# Fitting a helical minibinder to heme exporter protein A

This site on heme exporter protein A from Hyphomicrobiales asks a binder to cover greasy side chains while accommodating the polar groups among them. The target presents a ridge running from Met71 through Pro73 to Met76 and an aromatic patch of Phe99, Trp100 and Trp103, interspersed with charges and exposed backbone. Our 69-residue minibinder meets it mainly with its second and third helices.

Target sequence: MKKQMRLIGTNLTAAQSGRILFSALDFFLDSGNLLTVTGANGAGKSTLLRIIAGLDRAITGSIHIEEDGTMLPRAMFCHYLSDKNAMNPMLSVGENLFFWKKWSGMSNYDPYQALEILEIAHSIHIPYGILSTGQKRRVALARLLITWRPLWILDEPTSGLDDGAVDLFSIIMKRHMQSSGMIIAATHLPLGVGETSSITLKDD

Starting binder: MSFLEELKEIVRQAKAARTEGEKEAVRERMRRLVRRFKEEQKGMPQKEVEEIDDALDEGIIEIKRLFMQ

Modelled complex:
């Protein structure tokens, strides 16, 4: 049975330091699709993504994920990838990924398999903290594969990646959408994937 | 037990958890509560569904923060 997933944002208003970033923002995103968030730095892109992830509160409005009309808590049904990788630098790469795997109870890939896909499996026993910035980013991307979740919330997901890694991540994103996944991403660059729509946040 | 009462108990259990076994029991209990919410919300007023969904989000985020070193 094929499940219909939808992310719905309604009448969203947010401010930072007394300045309105956006107001009365409406959008929806259906399974299999990508929604990009564009705008200048400081226009509220990261704030919008944090609100969608449940990490910040909007002044007005609501946001939720539905599966066949059934509401699902975003915290267990999304992955949020920000400039912070949410890893313990004192643990090995593998130990970090096993921590995240435990939250799902179900897993598409074990940590080794996910790291192989991101071409960094040789580092599975290395402490996370001594990796280069690009290596740390590859490990963070591998986390998306450990557990399937319908919504990926990606803040500049290709920042710090070389061209080969960007191409690889394009393939990963396409596979997620082909599996009826949803992606919302803040990016300045084309992600190299199919059908898209966008939200443009205004400058002040 | 109501959803909000069960959630409150899960969060309290998470604050007390010290061993990996205790933490896994918390994660399992939360997964069961989310599954129950998914299965039972059809019979609830929409406003109640939204309130429980928001509370579950907040509780899950809090537990993740507690368990991350």
């Amino acid at each position: 049975m094929k499940k219909q997933m939808r992310l719905i944002g309604t009448n969203l208003t947010a401010a930072q330091s007394g300045r309105i970033l956006f107001s009365a923002l409406d959008f929806f995103l259906d399974s299999g699709n990508l929604l990009t968030v564009t705008g200048a730095n400081g226009a509220g892109k990261s704030t919008l993504l944090r609100i969608i992830a449940g990490l910040d509160r909007a002044i007005t409005g609501s946001i939720h994920i539905e599966e066949d009309g059934t509401m699902l808590p975003r915290a267990m049904f999304c992955h949020y990838l920000s400039d912070k990788n949410a890893m313990n630098p004192m643990l090995s790469v593998g130990e970090n990924l096993f921590f995240w795997k435990k939250w799902s109870g179900m897993s598409n890939y074990d940590p080794y398999q996910a790291l192989e896909i991101l071409e960094i499996a040789h580092s599975i026993h290395i402490p996370y903290g001594i990796l280069s910035t690009g290596q740390k980013r590859r490990v963070a991307l591998a986390r998306l594969l450990i557990t399937w979740r319908p919504l990926w919330i990606l803040d500049e997901p290709t920042s710090g990646l070389d061209d080969g890694a960007v191409d690889l991540f394009s393939i990963i994103m396409k596979r997620h959408m082909q599996s009826s996944g949803m992606i919302i991403a803040a990016t300045h660059l084309p992600l190299g994937v199919g059908e898209t729509s966008s939200i443009t946040l205004k400058d002040d | 037990m109501s959803f909000l009462e069960e959630l409150k108990e899960i969060v309290r259990q998470a604050k007390a958890a010290r061993t990996e076994g205790e933490k896994e029991a918390v994660r399992e209990r939360m997964r069961r509560l989310v599954r129950r919410f998914k299965e039972e919300q059809k019979g609830m007023p929409q406003k109640e569904v939204e309130e429980i969904d928001d509370a579950l989000d907040e509780g899950i985020i809090e537990i993740k923060r507690l368990f991350m070193q």

All structures and binding effects described here come from computation, not measurement. Each mutant is compared with the parent sequence, meaning the best design so far.

## The flanks of the ridge

We begin with p.Lys38Glu in helix 2. The binder's lysine forms a salt bridge with target Glu67 and rests against Thr70 and Leu72, though it also lies near the like-charged Lys3. With this replacement, predicted binding goes down. The glutamate keeps only the Leu72 contact, so losing the bridge probably costs more than relief from Lys3 returns.

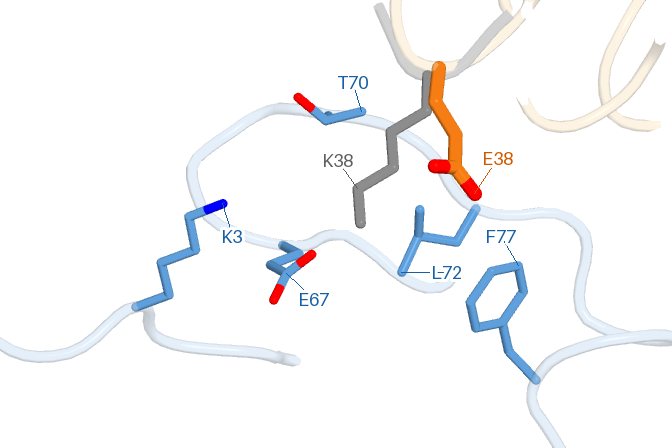
The p.Lys38Glu site, with the old side chain gray, the new one orange, and target residues including Lys3, Glu67 and Leu72 blue. Each close-up shows one of several predicted models, with close polar atoms joined by dashes; the discussion ignores those that don't recur across predictions.

The next mutant combines p.Arg27Val, p.Met44Leu and p.Asp53Asn. Binder Arg27 lies against target Trp103 and the like-charged Lys102, Met44 has no lasting contact, and Asp53 touches target Met71. The complex is likely tighter, and this becomes the parent sequence. Val27 keeps Trp103, Leu44 stays off the target, and Asn53 extends to target Leu72 and Pro73. Binder Glu24 also pairs with Lys102. Removing repulsion and putting a neutral group on the ridge could both help, but we cannot apportion the credit.

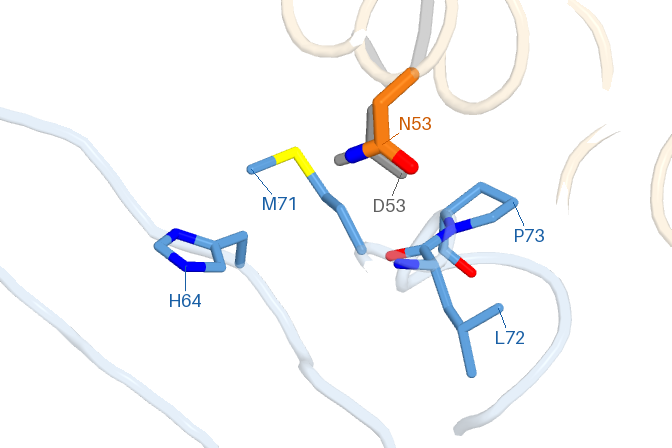
The p.Asp53Asn site beside target Met71, Leu72 and Pro73.

## Helix 3 and the aromatic patch

Binder Lys64 hydrogen-bonds to the backbone of target Ala75 and leans on Trp103. Per the model, p.Lys64Leu probably leaves affinity about where it was, so the parent stands. Leucine gives up the hydrogen bond but touches target Phe99, Trp100 and Trp103, which looks like an even trade.

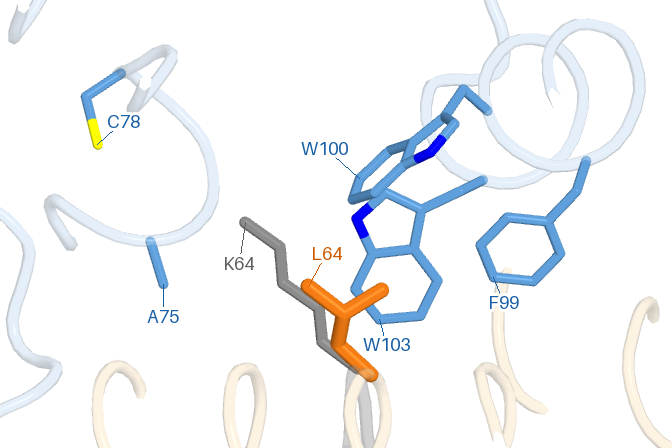
The p.Lys64Leu site with target Ala75, Phe99, Trp100 and Trp103.

Now take p.Lys38Ile, p.Asn53Glu and p.Met68Asp together. In the parent, Lys38 bridges to target Glu67, Asn53 lies along target residues 71 to 73, and Met68 covers the aromatic patch. The model expects binding to fall sharply. Ile38 meets target Thr70, Leu72 and Phe77, and Glu53 bonds to the backbone of target Arg74, but Asp68 has no stable contact. The lost bridge and aromatic packing may both contribute.

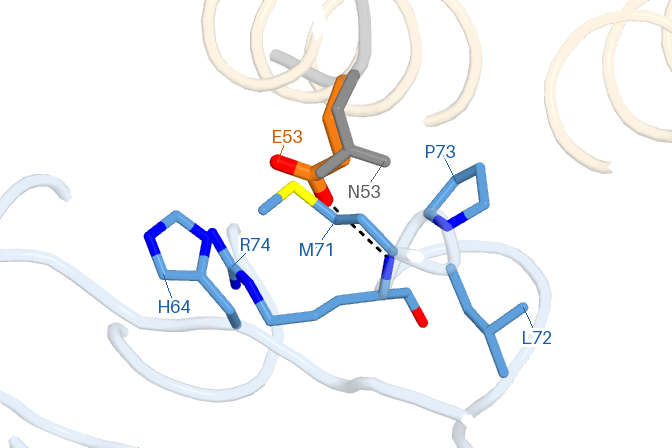
The p.Asn53Glu site with target Met71, Pro73 and Arg74.

## Around target Pro73

Another mutant carries p.Arg31Leu, p.Val34Leu and p.Glu50Pro. Binder Arg31 hydrogen-bonds to the backbone of target Trp103 and Ser104, Val34 nestles against target Pro73, Met76 and Phe77, and Glu50 touches target Met71. Make these replacements and predicted binding goes down. Leu31 only grazes the target, Leu34 loses Phe77, and Pro50 still meets Met71. Lost hydrogen bonds, a poorer fit or a proline in the helix could each be responsible.

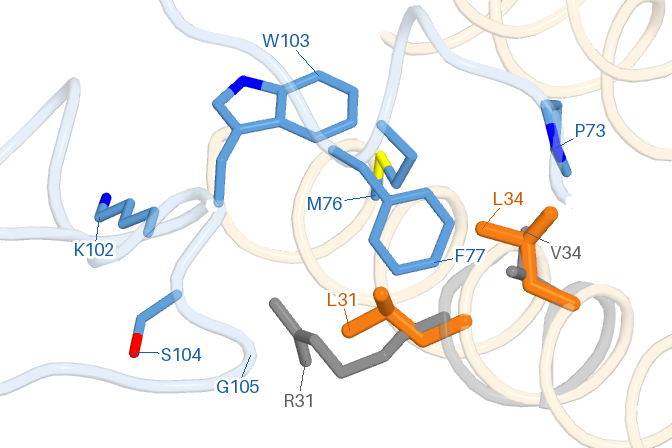
The p.Val34Leu and p.Arg31Leu sites with target Met76, Phe77, Trp103 and Ser104.

Then comes p.Asp57Val. The binder's aspartate touches target Pro73, forms a salt bridge with Arg74 and hydrogen-bonds to the backbone of Arg74 and Ala75. The mutant complex is likely tighter, making it the new parent sequence. Valine simply sits against Pro73 and Arg74, while binder Ile61 picks up target Leu55. Presumably the aspartate's polar bonds did not repay the cost of stripping water from its charge, whereas valine offers a well-sized nonpolar surface.

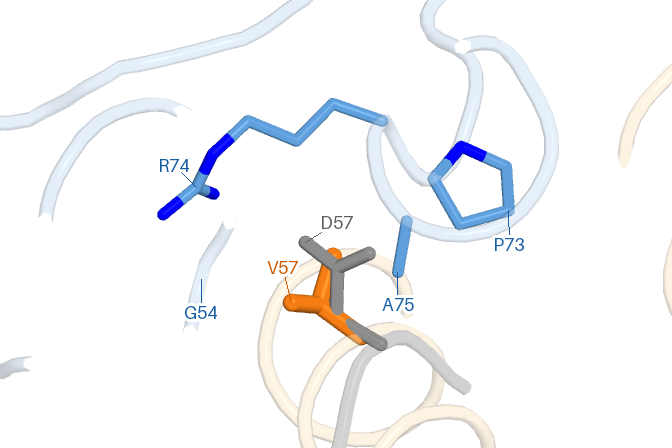
The p.Asp57Val site against target Pro73, Arg74 and Ala75.

## Along helix 3 to the binder's tail

Binder Met68, in the terminal loop, lies on target Phe99, Trp100 and Trp103. Per the model, p.Met68Lys probably lowers affinity. Lysine can interact well with aromatic rings, but here it makes no persistent contact, perhaps because a charge on a mobile tail is happier in water.

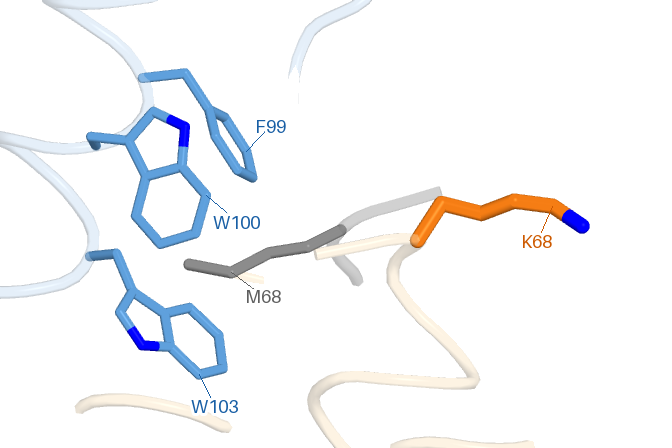
The p.Met68Lys site near target Phe99, Trp100 and Trp103.

For p.Ile61Gln, where the binder's isoleucine touches target Gly54, Leu55 and Ala75, the model expects binding to hold, and we keep the parent. Glutamine preserves those contacts and adds a hydrogen bond to the backbone of target Ala53. That bond may just offset the cost of placing a polar group there.

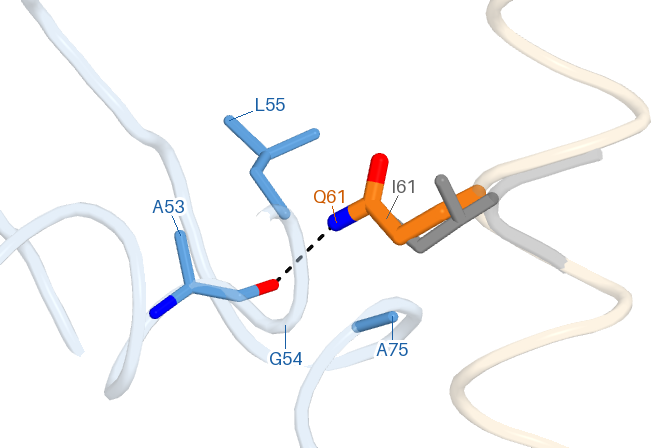
The p.Ile61Gln site with target Ala53, Gly54, Leu55 and Ala75.

Binder Val57 rests on target Pro73 and Arg74. If you make p.Val57Ala, predicted binding goes down steeply. Alanine reaches only Pro73, and binder Met30 loses target Met76. Being uncharged is apparently not enough at position 57; the side chain seems to need the bulk to fill the space.

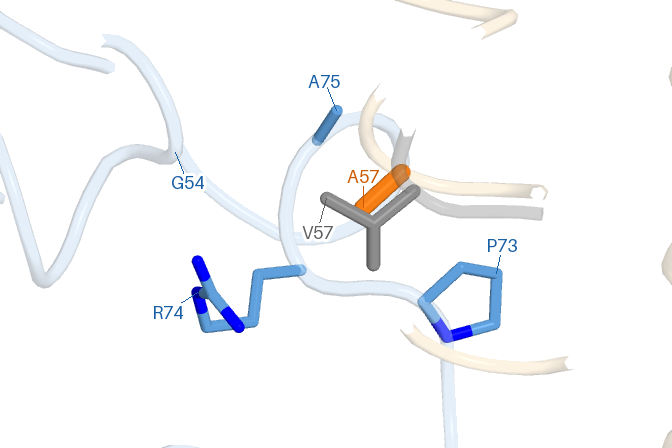
The p.Val57Ala site facing target Pro73 and Arg74.

Back at the binder's methionine on the aromatic patch, we have p.Met68Trp. The complex is likely about as tight as the parent's, so the methionine stays. Tryptophan meets target Trp100 and Trp103 but misses Phe99, and binder Ile63 and Lys64 lose Trp103. The larger ring appears to redistribute the packing without adding to it.

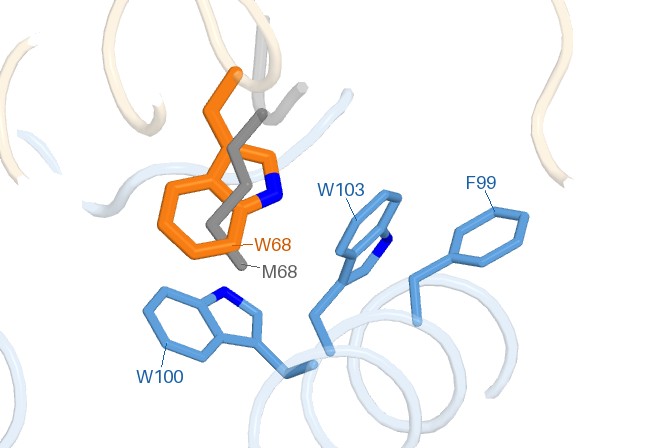
The p.Met68Trp site with target Phe99, Trp100 and Trp103.

## The ridge from Thr70 to Met76

Consider p.Glu20Val, p.Phe37Tyr and p.Gln41His together. Binder Glu20 has no regular partner on the target, Phe37 touches target Pro73, and Gln41 lies against target Thr70 and Met71, bonding to the latter's backbone. Per the model, this set probably lowers affinity a great deal. Val20 remains out of contact, Tyr37 gains a backbone bond to Met71, and His41 keeps only Thr70. Binder Val49 also loses Met71. Disturbed packing there is plausible, but with new hydrogen bonds forming too, the contacts do not readily explain so large a drop.

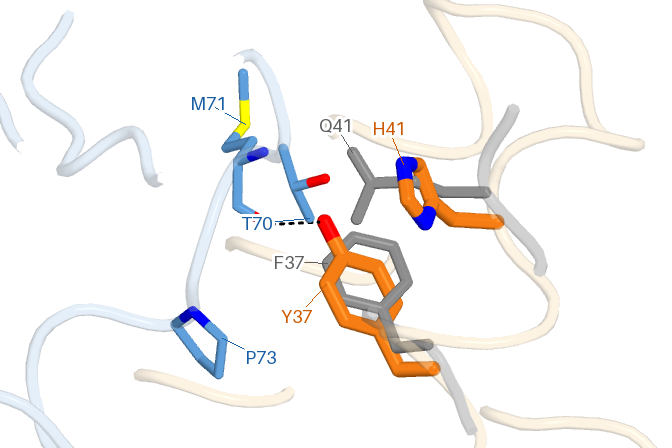
The p.Phe37Tyr and p.Gln41His sites with target Thr70, Met71 and Pro73.

Binder Ile60 spans target Pro73, Ala75 and Met76. For p.Ile60Gly, the model expects binding to fall. Glycine merely brushes target Met76 and Trp103. It probably leaves a hollow over the ridge, and its flexibility may also loosen the helix.

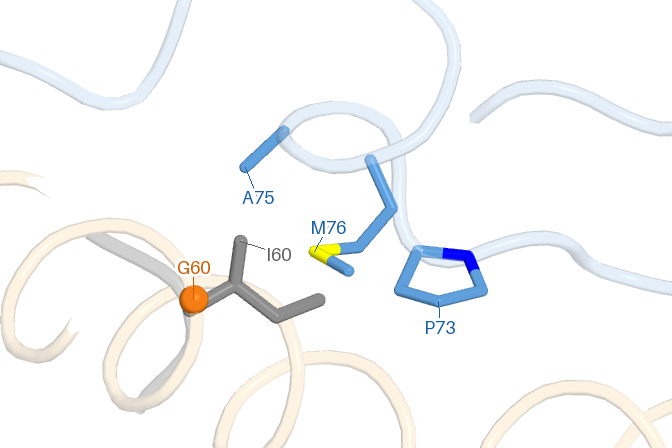
The p.Ile60Gly site over target Pro73, Ala75 and Met76.

The next combination is p.Phe37Tyr, p.Lys38Thr and p.Met68Asp, at binder residues that respectively engage target Pro73, Glu67 and the aromatic patch. Predicted binding goes far down. Tyr37 again bonds to the backbone of target Met71, but Thr38 hardly reaches target Thr70 and Leu72, and Asp68 only skims target Phe99. Both ends of the interface lose contacts, so we cannot judge the tyrosine by itself.

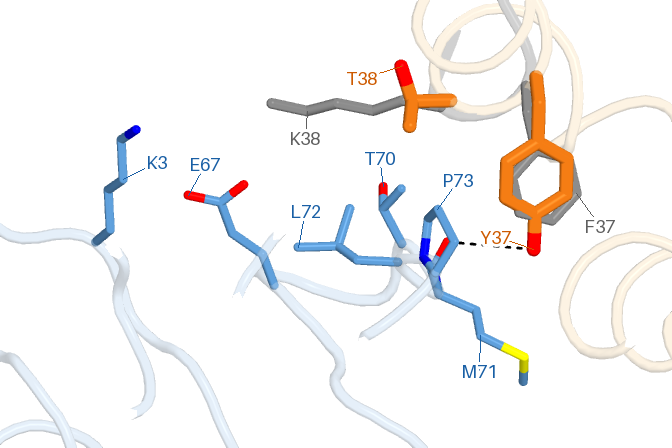
The p.Lys38Thr and p.Phe37Tyr sites with target Glu67, Thr70, Met71 and Pro73.

Another mutant joins p.Lys38Val, p.Asn53Met and p.Met68Asp. Here the parent has Lys38 paired with target Glu67, Asn53 on target Met71, and Met68 on the aromatic patch. The complex is likely much looser. Val38 retains only target Leu72, Met53 trades Met71 for target Pro73, and Asp68 scarcely meets the patch. Every mutant that removes Lys38 and introduces Asp68 has a large predicted loss, which points to that pair without separating its members.

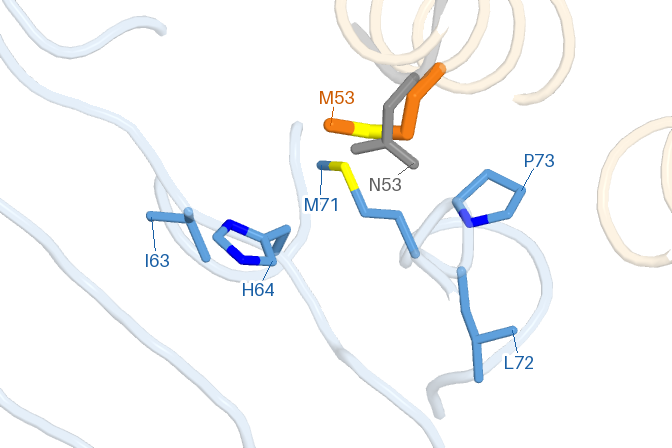
The p.Asn53Met site beside target Met71, Leu72 and Pro73.

Now p.Asn53Pro alone replaces the binder asparagine that touches target Met71. Per the model, it probably lowers affinity severely. Proline keeps that contact, but binder Phe37 loses target Pro73 and Glu50 loses Met71, while binder Asp54 pairs with target Arg74. Proline cannot donate a backbone hydrogen bond, so it may distort helix 3 and shift its neighbours.

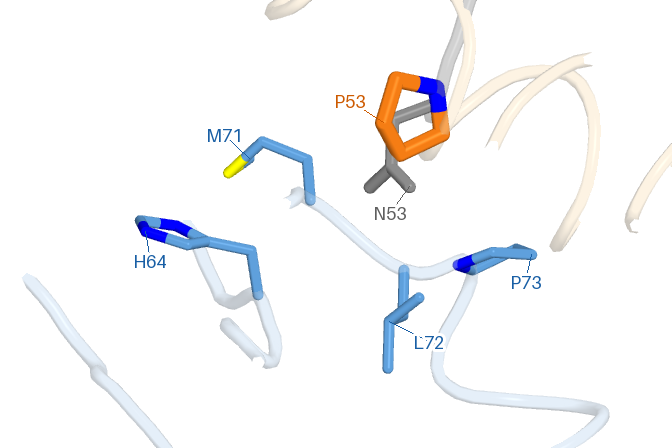
The p.Asn53Pro site with target Met71, Leu72 and Pro73.

## Across both helices

We turn to p.Gln41Thr, p.Ile61Leu and p.Lys64Trp. Binder Gln41 and Lys64 hydrogen-bond to the target backbone at Met71 and Ala75 respectively, and Ile61 touches target Gly54, Leu55 and Ala75. The model expects binding to fall a long way. Thr41 drops out of contact, Leu61 keeps only Leu55, and Trp64 moves to target Ala86 and Trp100. Binder Val57 and Ile60 both lose target Pro73, suggesting that the replacements together unseat helix 3.

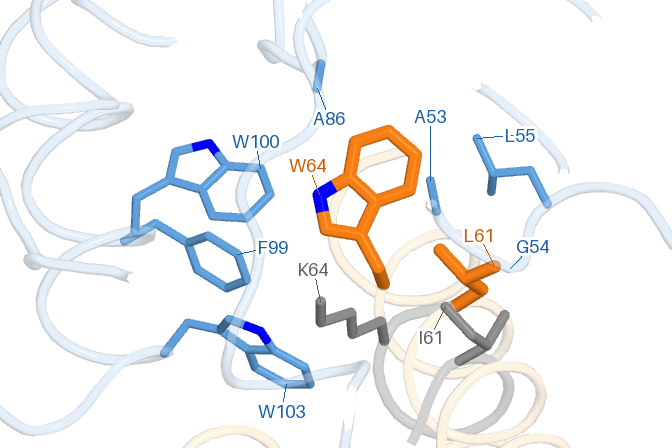
The p.Ile61Leu and p.Lys64Trp sites with target Leu55, Ala86 and Trp100.

## What the target asks of a binder

The best design carries p.Arg27Val, p.Met44Leu, p.Asp53Asn and p.Asp57Val. It is predicted to bind far better than the starting sequence, and its interface is modelled with confidence.

Final binder: MSFLEELKEIVRQAKAARTEGEKEAVVERMRRLVRRFKEEQKGLPQKEVEEINDALVEGIIEIKRLFMQ

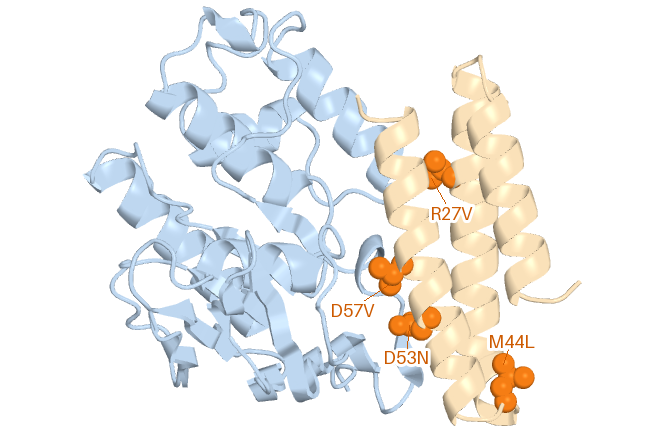
The whole final complex, with the target pale blue, the binder pale orange, and side chains that differ from the start as orange spheres.

The predictions favor well-fitted nonpolar cover around target Pro73. Binder position 57 does best with valine among the residues tried, and position 60 needs a substantial side chain such as isoleucine. Binder Val34 and Phe37 complete that cover, though neither is tested alone. On the target's aromatic patch, binder position 68 wants a large hydrophobic residue, either methionine or tryptophan.

At the edges, the predictions favor binder Lys38 opposite target Glu67. Binder Arg31 and Gln41, which bond to the target backbone, seem worth keeping, as do the neutral Val27 and Asn53, although that evidence comes from combined replacements. Position 61 accepts isoleucine or glutamine, and position 64 lysine or leucine.

The changes to avoid in the binder are a charge at 57 or 68, an acid at 38, very small residues at 57 or 60, and proline at 53. In these models, a snug fit over the ridge generally counts for more than an extra polar bond.